# Mutating a minibinder against archaeal ribosomal protein eL18

The site on eL18, an archaeal protein of the large ribosomal subunit, posed a mixed chemical problem. A glycine-rich loop offered mostly backbone, while nearby strands and helices carried both hydrophobic and charged side chains. The binding effects and structures described here were computed and would need confirmation by experiment.

Target: MNLLRLKLIKFLKKKSKENDAPIWMSVAKFLERPRIVNVGKISRLTKDGDLVIVPGKVLGGGSINHNVIVGAYNFSEKARRKINEAGGKALSLEEFINLYPKGSRVLVIGG

Starting 67-residue minibinder: SVEELEEEIRFKEEDLEELEESGGKFVQRPGYDKISEEELQAMIEKLKQQIKAAKKRLAAAKAAENQ

Co-folded model of the target and the binder:
């Protein structure tokens, strides 16, 4: 496990306790074995306006044609482009938590 | 379902093409960083195994439809 991922896991555990938000503890545990998810899967499991966490990497396979706010460990270039072109946002996990500290109504998609 | 499995296979094949073409470029800041060659090969291998498993499930699902 690389140092950057370890630091993010610790950050998520801290935020889970600080924000009284158990979801960030769950995401931290998933990051011990990061998931690989593509935009096509995100599209199938979501509707317009949904908030999504992928505890891992997002790849550009498939298509997405509605607005989803996605937080993930990181995104491929193609995944970021497709999410943005559909009107959504591709956020780091840190950026996502700053906007949605409780993680209310967040869908976790893990693969 | 057969349709969902066919979709899954197609999307994962597109993922594999992206990784092979880009060399593992991921967005990190105003641009992107390449992941290590070791991590790239591990992701490629994982996707290949997932595609193989999905194709096996697809074949089984198609066989069940023909009964």
């Amino acid at each position: 496990m690389n140092l950057l991922r370890l630091k993010l896991i610790k950050f998520l555990k801290k935020k889970s306790k600080e924000n009284d938000a158990p979801i960030w503890m769950s995401v931290a545990k998933f990051l011990e074995r990061p998931r690989i998810v593509n935009v096509g899967k995100i599209s199938r499991l979501t509707k317009d306006g949904d908030l999504v966490i992928v505890p891992g990497k997002v790849l550009g396979g498939g298509s997405i044609n509605h607005n989803v706010i996605v937080g993930a460990y990181n995104f491929s270039e193609k995944a970021r482009r497709k999410i943005n072109e559909a009107g959504g946002k591709a956020l780091s996990l840190e950026e996502f938590i700053n906007l949605y500290p409780k993680g209310s109504r967040v869908l976790v998609i893990g693969g | 379902s057969v349709e969902e499995l066919e979709e899954e296979i197609r999307f994962k094949e597109e993922d594999l093409e992206e990784l092979e073409e880009s060399g593992g470029k991921f967005v990190q800041r105003p641009g992107y960083d390449k992941i290590s060659e070791e991590e790239l090969q591990a992701m490629i291998e994982k996707l290949k195994q997932q595609i193989k498993a999905a194709k096996k499930r697809l074949a089984a699902a198609k066989a069940a439809e023909n009964q």

Each round mutated the parent, the best design up to that point.

## Round 1

In Val27→Asn + Met43→Phe, the binder's strand valine had paired backbones with target Phe75 and touched Arg80, while its second-helix methionine had contacted target Ile36, Lys57 and Leu59. The change greatly decreased predicted affinity and was discarded. The binder shifted, leaving Asn27 grazing target Glu77, and its Phe43 traded target Leu59 for Pro34. Either lost contact could have contributed.

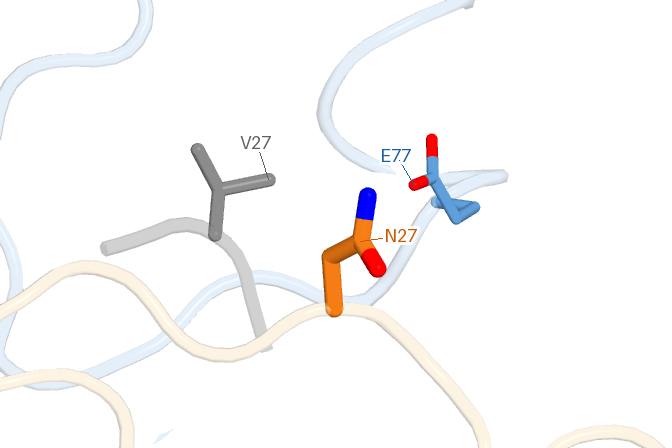
Val27→Asn near target Glu77, with the old binder laid onto the new pose (old side chain gray, new orange, target blue). In every panel, a dashed line is a polar contact in that particular model; the text follows the consensus of the predictions, so the two can differ.

## Round 2

Ile44→Met + Lys48→Arg replaced second-helix residues that had no persistent target contact. In a word, the prediction was better, and this variant became the parent. Neither new side chain engaged the target consistently, so contacts did not explain the gain.

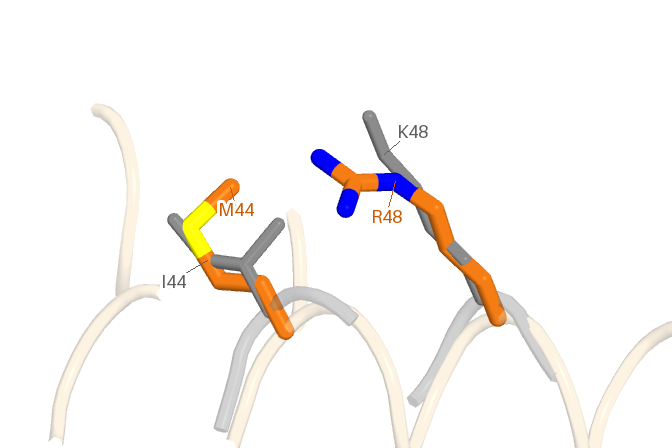
Ile44→Met + Lys48→Arg, with no target residue close enough to draw.

## Round 3

In Asp15→Leu + Gln28→Trp, the binder's first-helix aspartate had hydrogen-bonded to target Asn38 and the Gly61 backbone and touched Leu59. Its loop glutamine had only brushed target Tyr73 and Asn74. Computed affinity went sharply down, and the parent was kept. The variant could not be placed reliably. Leucine cannot reproduce aspartate's hydrogen bonds, although the bulky tryptophan may also have interfered.

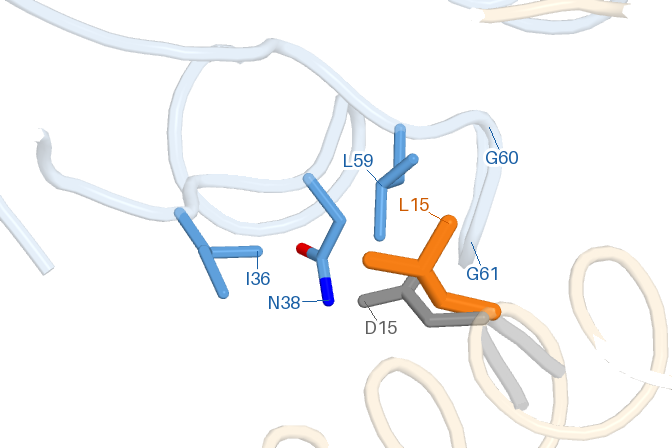
Asp15→Leu, overlaid on the parent's pose, near target Asn38, Leu59 and Gly61.

## Round 4

Phe26→Ser replaced a strand residue lying against target Lys57, Leu59, Asn74, Phe75 and Ser76. Put simply, the binder was predicted to stick far less tightly, and the mutation was dropped. No dependable binding mode emerged, probably because small, polar serine could not cover the surface beneath the ring.

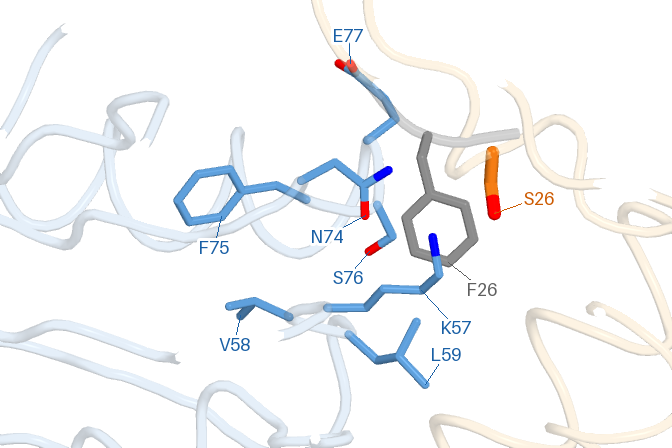
Phe26→Ser, overlaid on the parent's pose, near target Lys57, Leu59 and Phe75.

## Round 5

Phe11→Leu exchanged a first-helix ring that rested on target Gly40, Gly61 and Gly62. The change decreased modelled affinity and was not retained. Leucine touched target Asn38, Gly40 and Gly62 but missed Gly61, suggesting that a flat ring fitted this exposed backbone better than a branched chain.

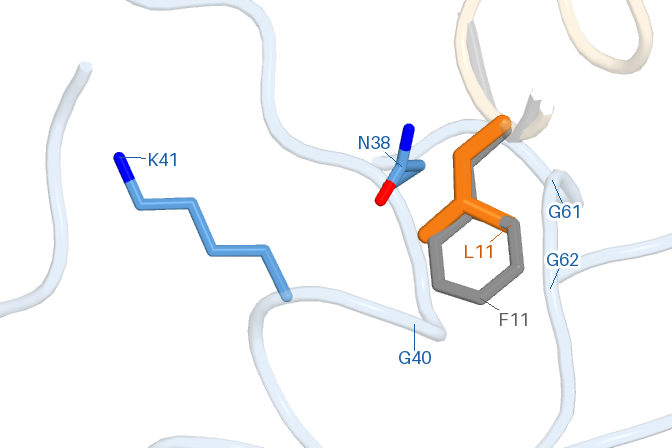
Phe11→Leu beside target Asn38, Gly40, Gly61 and Gly62.

## Round 6

Asp15→Lys + Val27→Phe altered the binder residues hydrogen-bonded to target Asn38 and Gly61, and to target Phe75, respectively. In short, predicted binding was far worse, and the parent stood. The variant's placement was uncertain. Charge reversal at a hydrogen-bond acceptor, added bulk on the strand, or both may have been responsible.

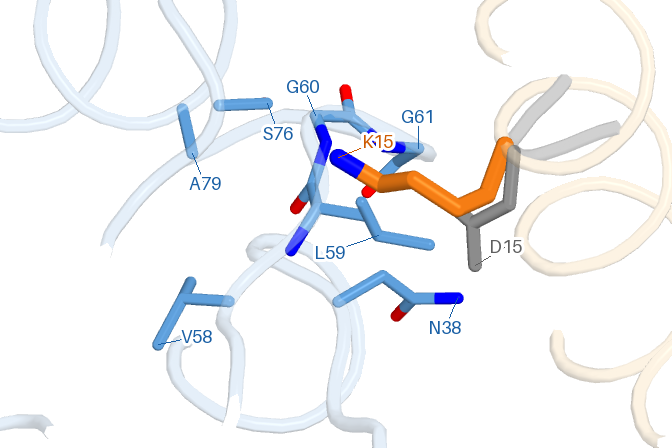
Asp15→Lys, overlaid on the parent's pose, near target Asn38, Leu59 and Gly61.

## Round 7

Val27→Trp changed only the strand residue that met target Phe75 and Arg80. The affinity estimate fell steeply, and the mutation was rejected. No convincing complex was modelled, perhaps because the large indole kept the backbones from pairing.

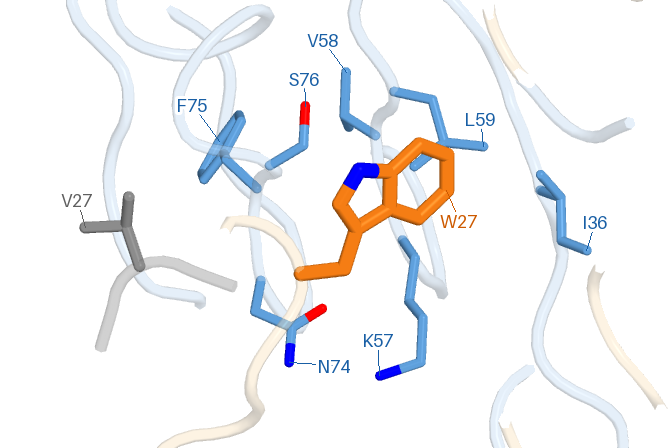
Val27→Trp, overlaid on the parent's pose, near target Lys57, Leu59, Asn74 and Phe75.

## Round 8

Glu14→Ala replaced a first-helix residue hydrogen-bonded to the backbone of target Gly62. Simply stated, the binder was expected to hold much less tightly, so the parent remained. Its position on the target became unclear. Alanine's methyl group cannot hydrogen-bond, which suggested that glutamate had helped anchor the helix to the loop.

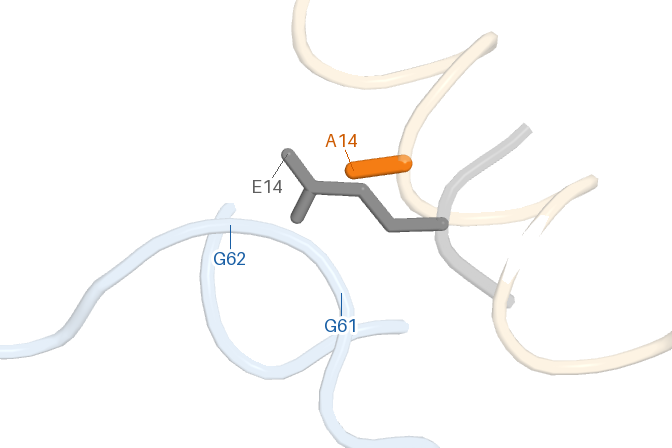
Glu14→Ala beside target Gly61 and Gly62.

## Round 9

Val27→Leu lengthened the binder residue that paired with target Phe75 and touched Arg80. The change lowered predicted affinity and was set aside. Leucine kept the backbone bond and lay against both target residues, so contacts offered no clear explanation. Valine's β-branching may have supported the strand better.

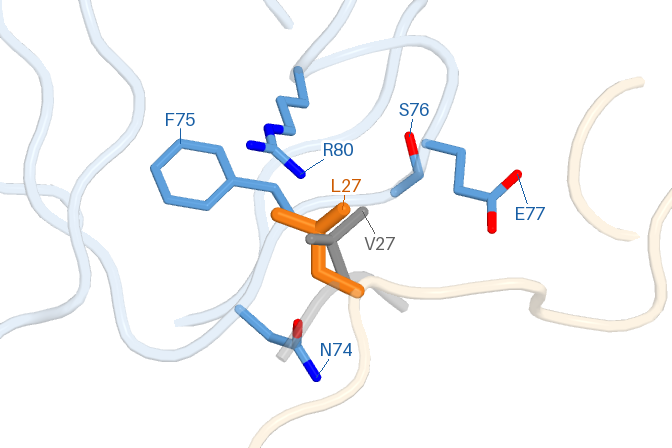
Val27→Leu beside target Phe75, Glu77 and Arg80.

## Round 10

Phe26→Asn + Val27→Lys changed strand neighbours that together contacted target Lys57, Leu59, Asn74 through Ser76, and Arg80. In brief, the computed result was much worse, and neither mutation advanced. No reliable arrangement was found. Polar replacements probably sacrificed hydrophobic packing, though their separate effects were unresolved.

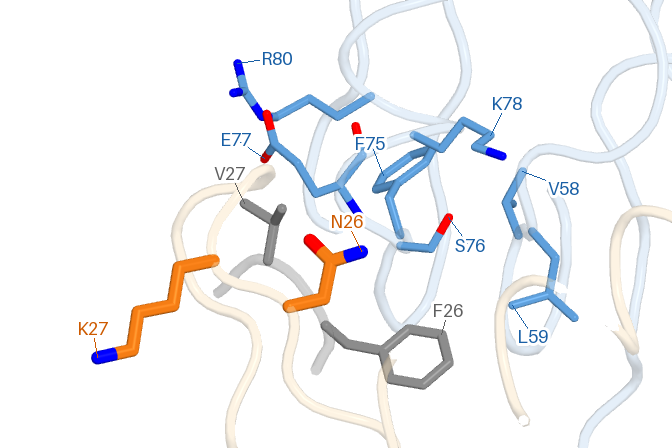
Phe26→Asn + Val27→Lys, overlaid on the parent's pose, near target Leu59, Phe75 and Arg80.

## Round 11

In Glu14→Arg + Leu19→Arg, both on the first helix, the glutamate had bonded to target Gly62 and the leucine had touched target Leu59. Predicted affinity dropped sharply, leaving the parent in place. The model settled on no clear orientation. Losing a hydrogen-bond acceptor and putting charge into a hydrophobic contact were both plausible causes.

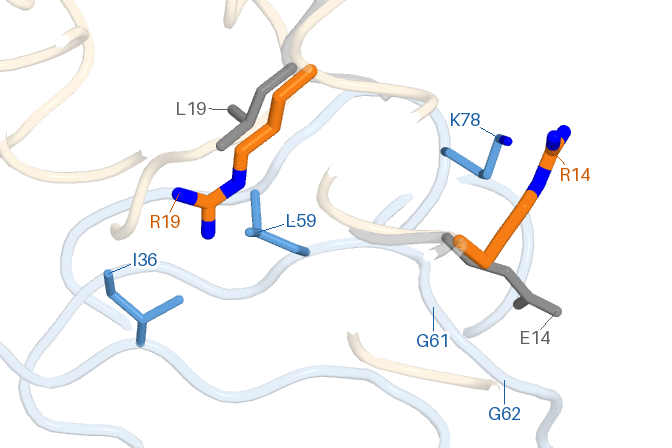
Glu14→Arg + Leu19→Arg, overlaid on the parent's pose, near target Leu59, Gly62 and Lys78.

## Round 12

In Phe11→Met + Leu47→Phe, the binder's ring had covered target Gly40, Gly61 and Gly62, while its second-helix leucine had skimmed target Ile36 and Leu59. Put plainly, the variant was predicted to stick less tightly and was not kept. Methionine preserved the glycine contacts, and the new phenylalanine settled against target Ile36 and Leu59. Binder Glu14 gained salt bridges to target Lys78 and Lys82, while binder Glu39 lost its bridge to target Lys57. Losing the flat ring may have mattered, but neither mutation was tested alone.

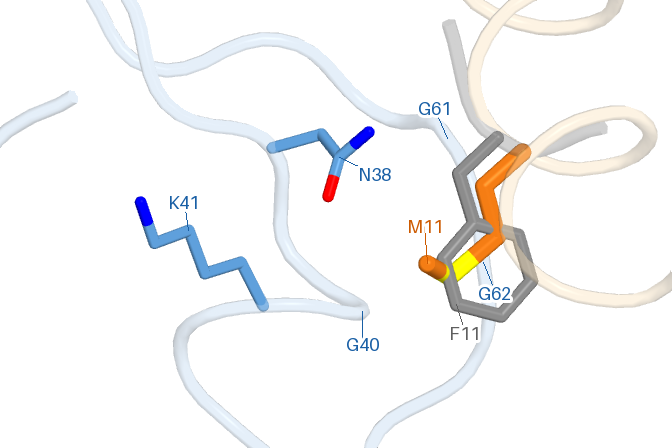
Phe11→Met beside target Gly40, Gly61 and Gly62.

## Round 13

Arg29→Pro replaced a binder loop residue without lasting target contact. The change increased predicted affinity and was carried forward. Proline made no lasting contact either, and binder Glu39 lost its salt bridge to target Lys57. Contacts did not account for the gain, but proline may have stiffened the loop following the binding strand.

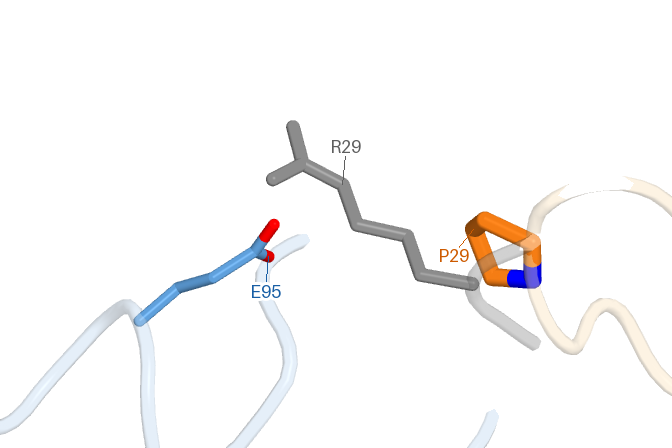
Arg29→Pro with target Glu95.

## Round 14

Lys46→Gln altered a second-helix residue that only grazed target Pro34 and Ile36. In a word, modelled binding was better, making this the new parent. Glutamine rested against target Ile36. Elsewhere, binder Lys25 gained packing and a backbone pairing with target Glu77, while binder Val27 left that glutamate and formed a backbone hydrogen bond to target Asn74. A neutral side chain may have suited the hydrophobic surface and let the strand seat more fully.

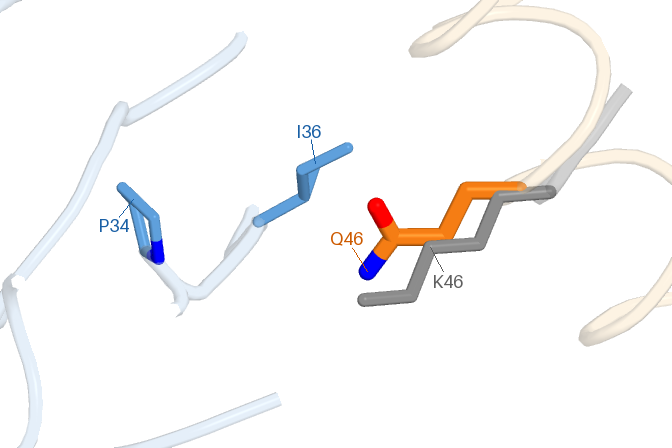
Lys46→Gln beside target Pro34 and Ile36.

## Round 15

Met43→Phe, now alone, replaced the side chain spanning target Ile36, Lys57 and Leu59. Computed affinity was far down, and methionine stayed. The ring missed target Leu59, and the strand's newly gained bonds to target Glu77 and Asn74 disappeared. Flexible methionine probably followed this surface better than a rigid ring.

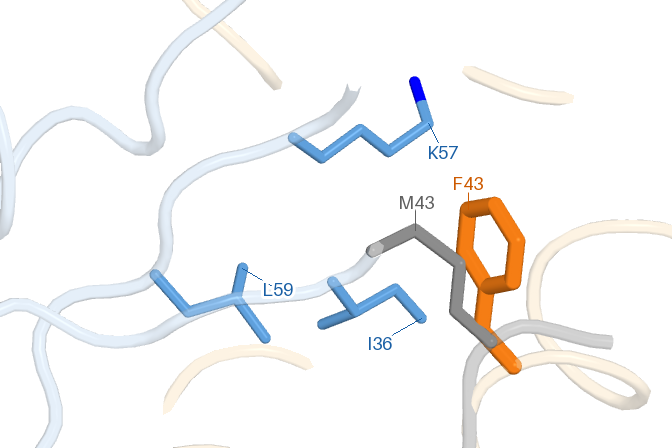
Met43→Phe beside target Ile36, Lys57 and Leu59.

## Round 16

Phe11→Gly removed the side chain lying over target Gly40, Gly61 and Gly62. Put simply, the predicted grip weakened, and the parent was retained. Glycine scarcely reached the target, and the strand's bonds to target Glu77 and Asn74 were lost. New salt bridges from binder Glu14 to target Lys78 and Lys82 apparently could not make up for the missing ring.

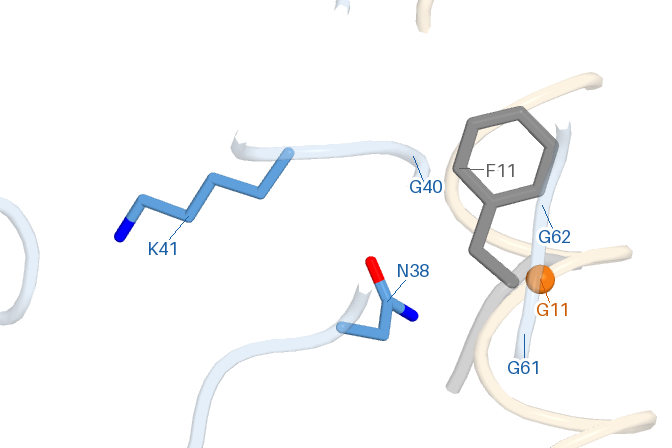
Phe11→Gly beside target Asn38, Gly40, Gly61 and Gly62.

## Round 17

Glu14→Tyr exchanged the carboxylate bonded to the backbone of target Gly62 for an aromatic side chain. The change greatly reduced expected affinity and was discarded. Tyrosine lay against target Gly60, Gly61 and Lys78 without that hydrogen bond, and the strand lost its bonds to target Glu77 and Asn74. Neither this packing nor a new salt bridge from binder Glu21 to target Lys78 seemed able to replace the polar anchor.

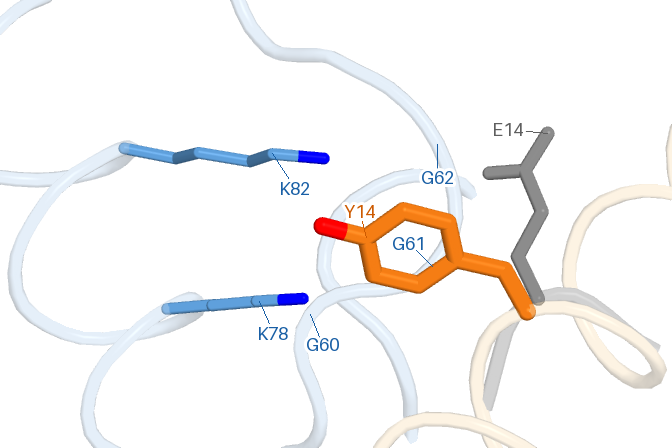
Glu14→Tyr beside target Gly60, Gly61, Gly62 and Lys78.

## The resulting design and the target's preferences

The best design, from round 14, carried Arg29→Pro + Ile44→Met + Lys46→Gln + Lys48→Arg. It was predicted to bind far better than the starting design, with a confidently modelled interface.

Final sequence: SVEELEEEIRFKEEDLEELEESGGKFVQPPGYDKISEEELQAMMEQLRQQIKAAKKRLAAAKAAENQ

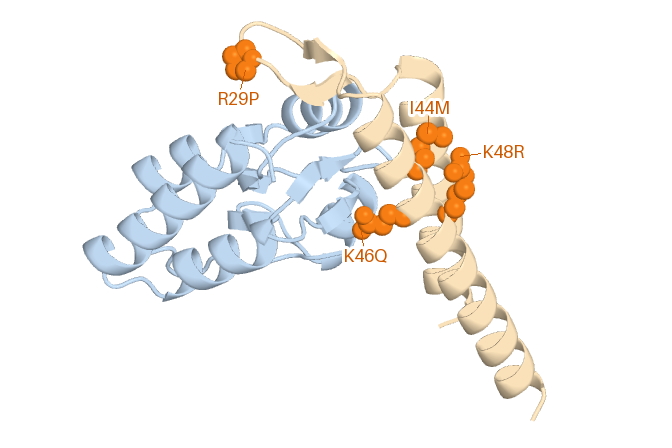
The final complex, with the target pale blue, the binder pale orange and side chains that differ from the start as orange spheres.

The predictions favored an aromatic ring at binder position 11 over the target's glycines, with carboxylates at 14 and 15 to hydrogen-bond to the loop backbone. Binder Glu18, never varied, extended that network to target Gly60, Ser76 and Lys78. Hydrophobic binder residues Leu19, Phe26 and Met43 surrounded target Leu59, while compact binder Val27 paired backbones with target Phe75.

Predicted gains came from outside this core, through proline at binder position 29, neutral glutamine at 46 and the joint mutation at 44 and 48. Within the core, the predictions argued against replacing the ring at 11, giving up the acidic anchors, making 26 small and polar, enlarging 27, or putting a rigid ring at 43.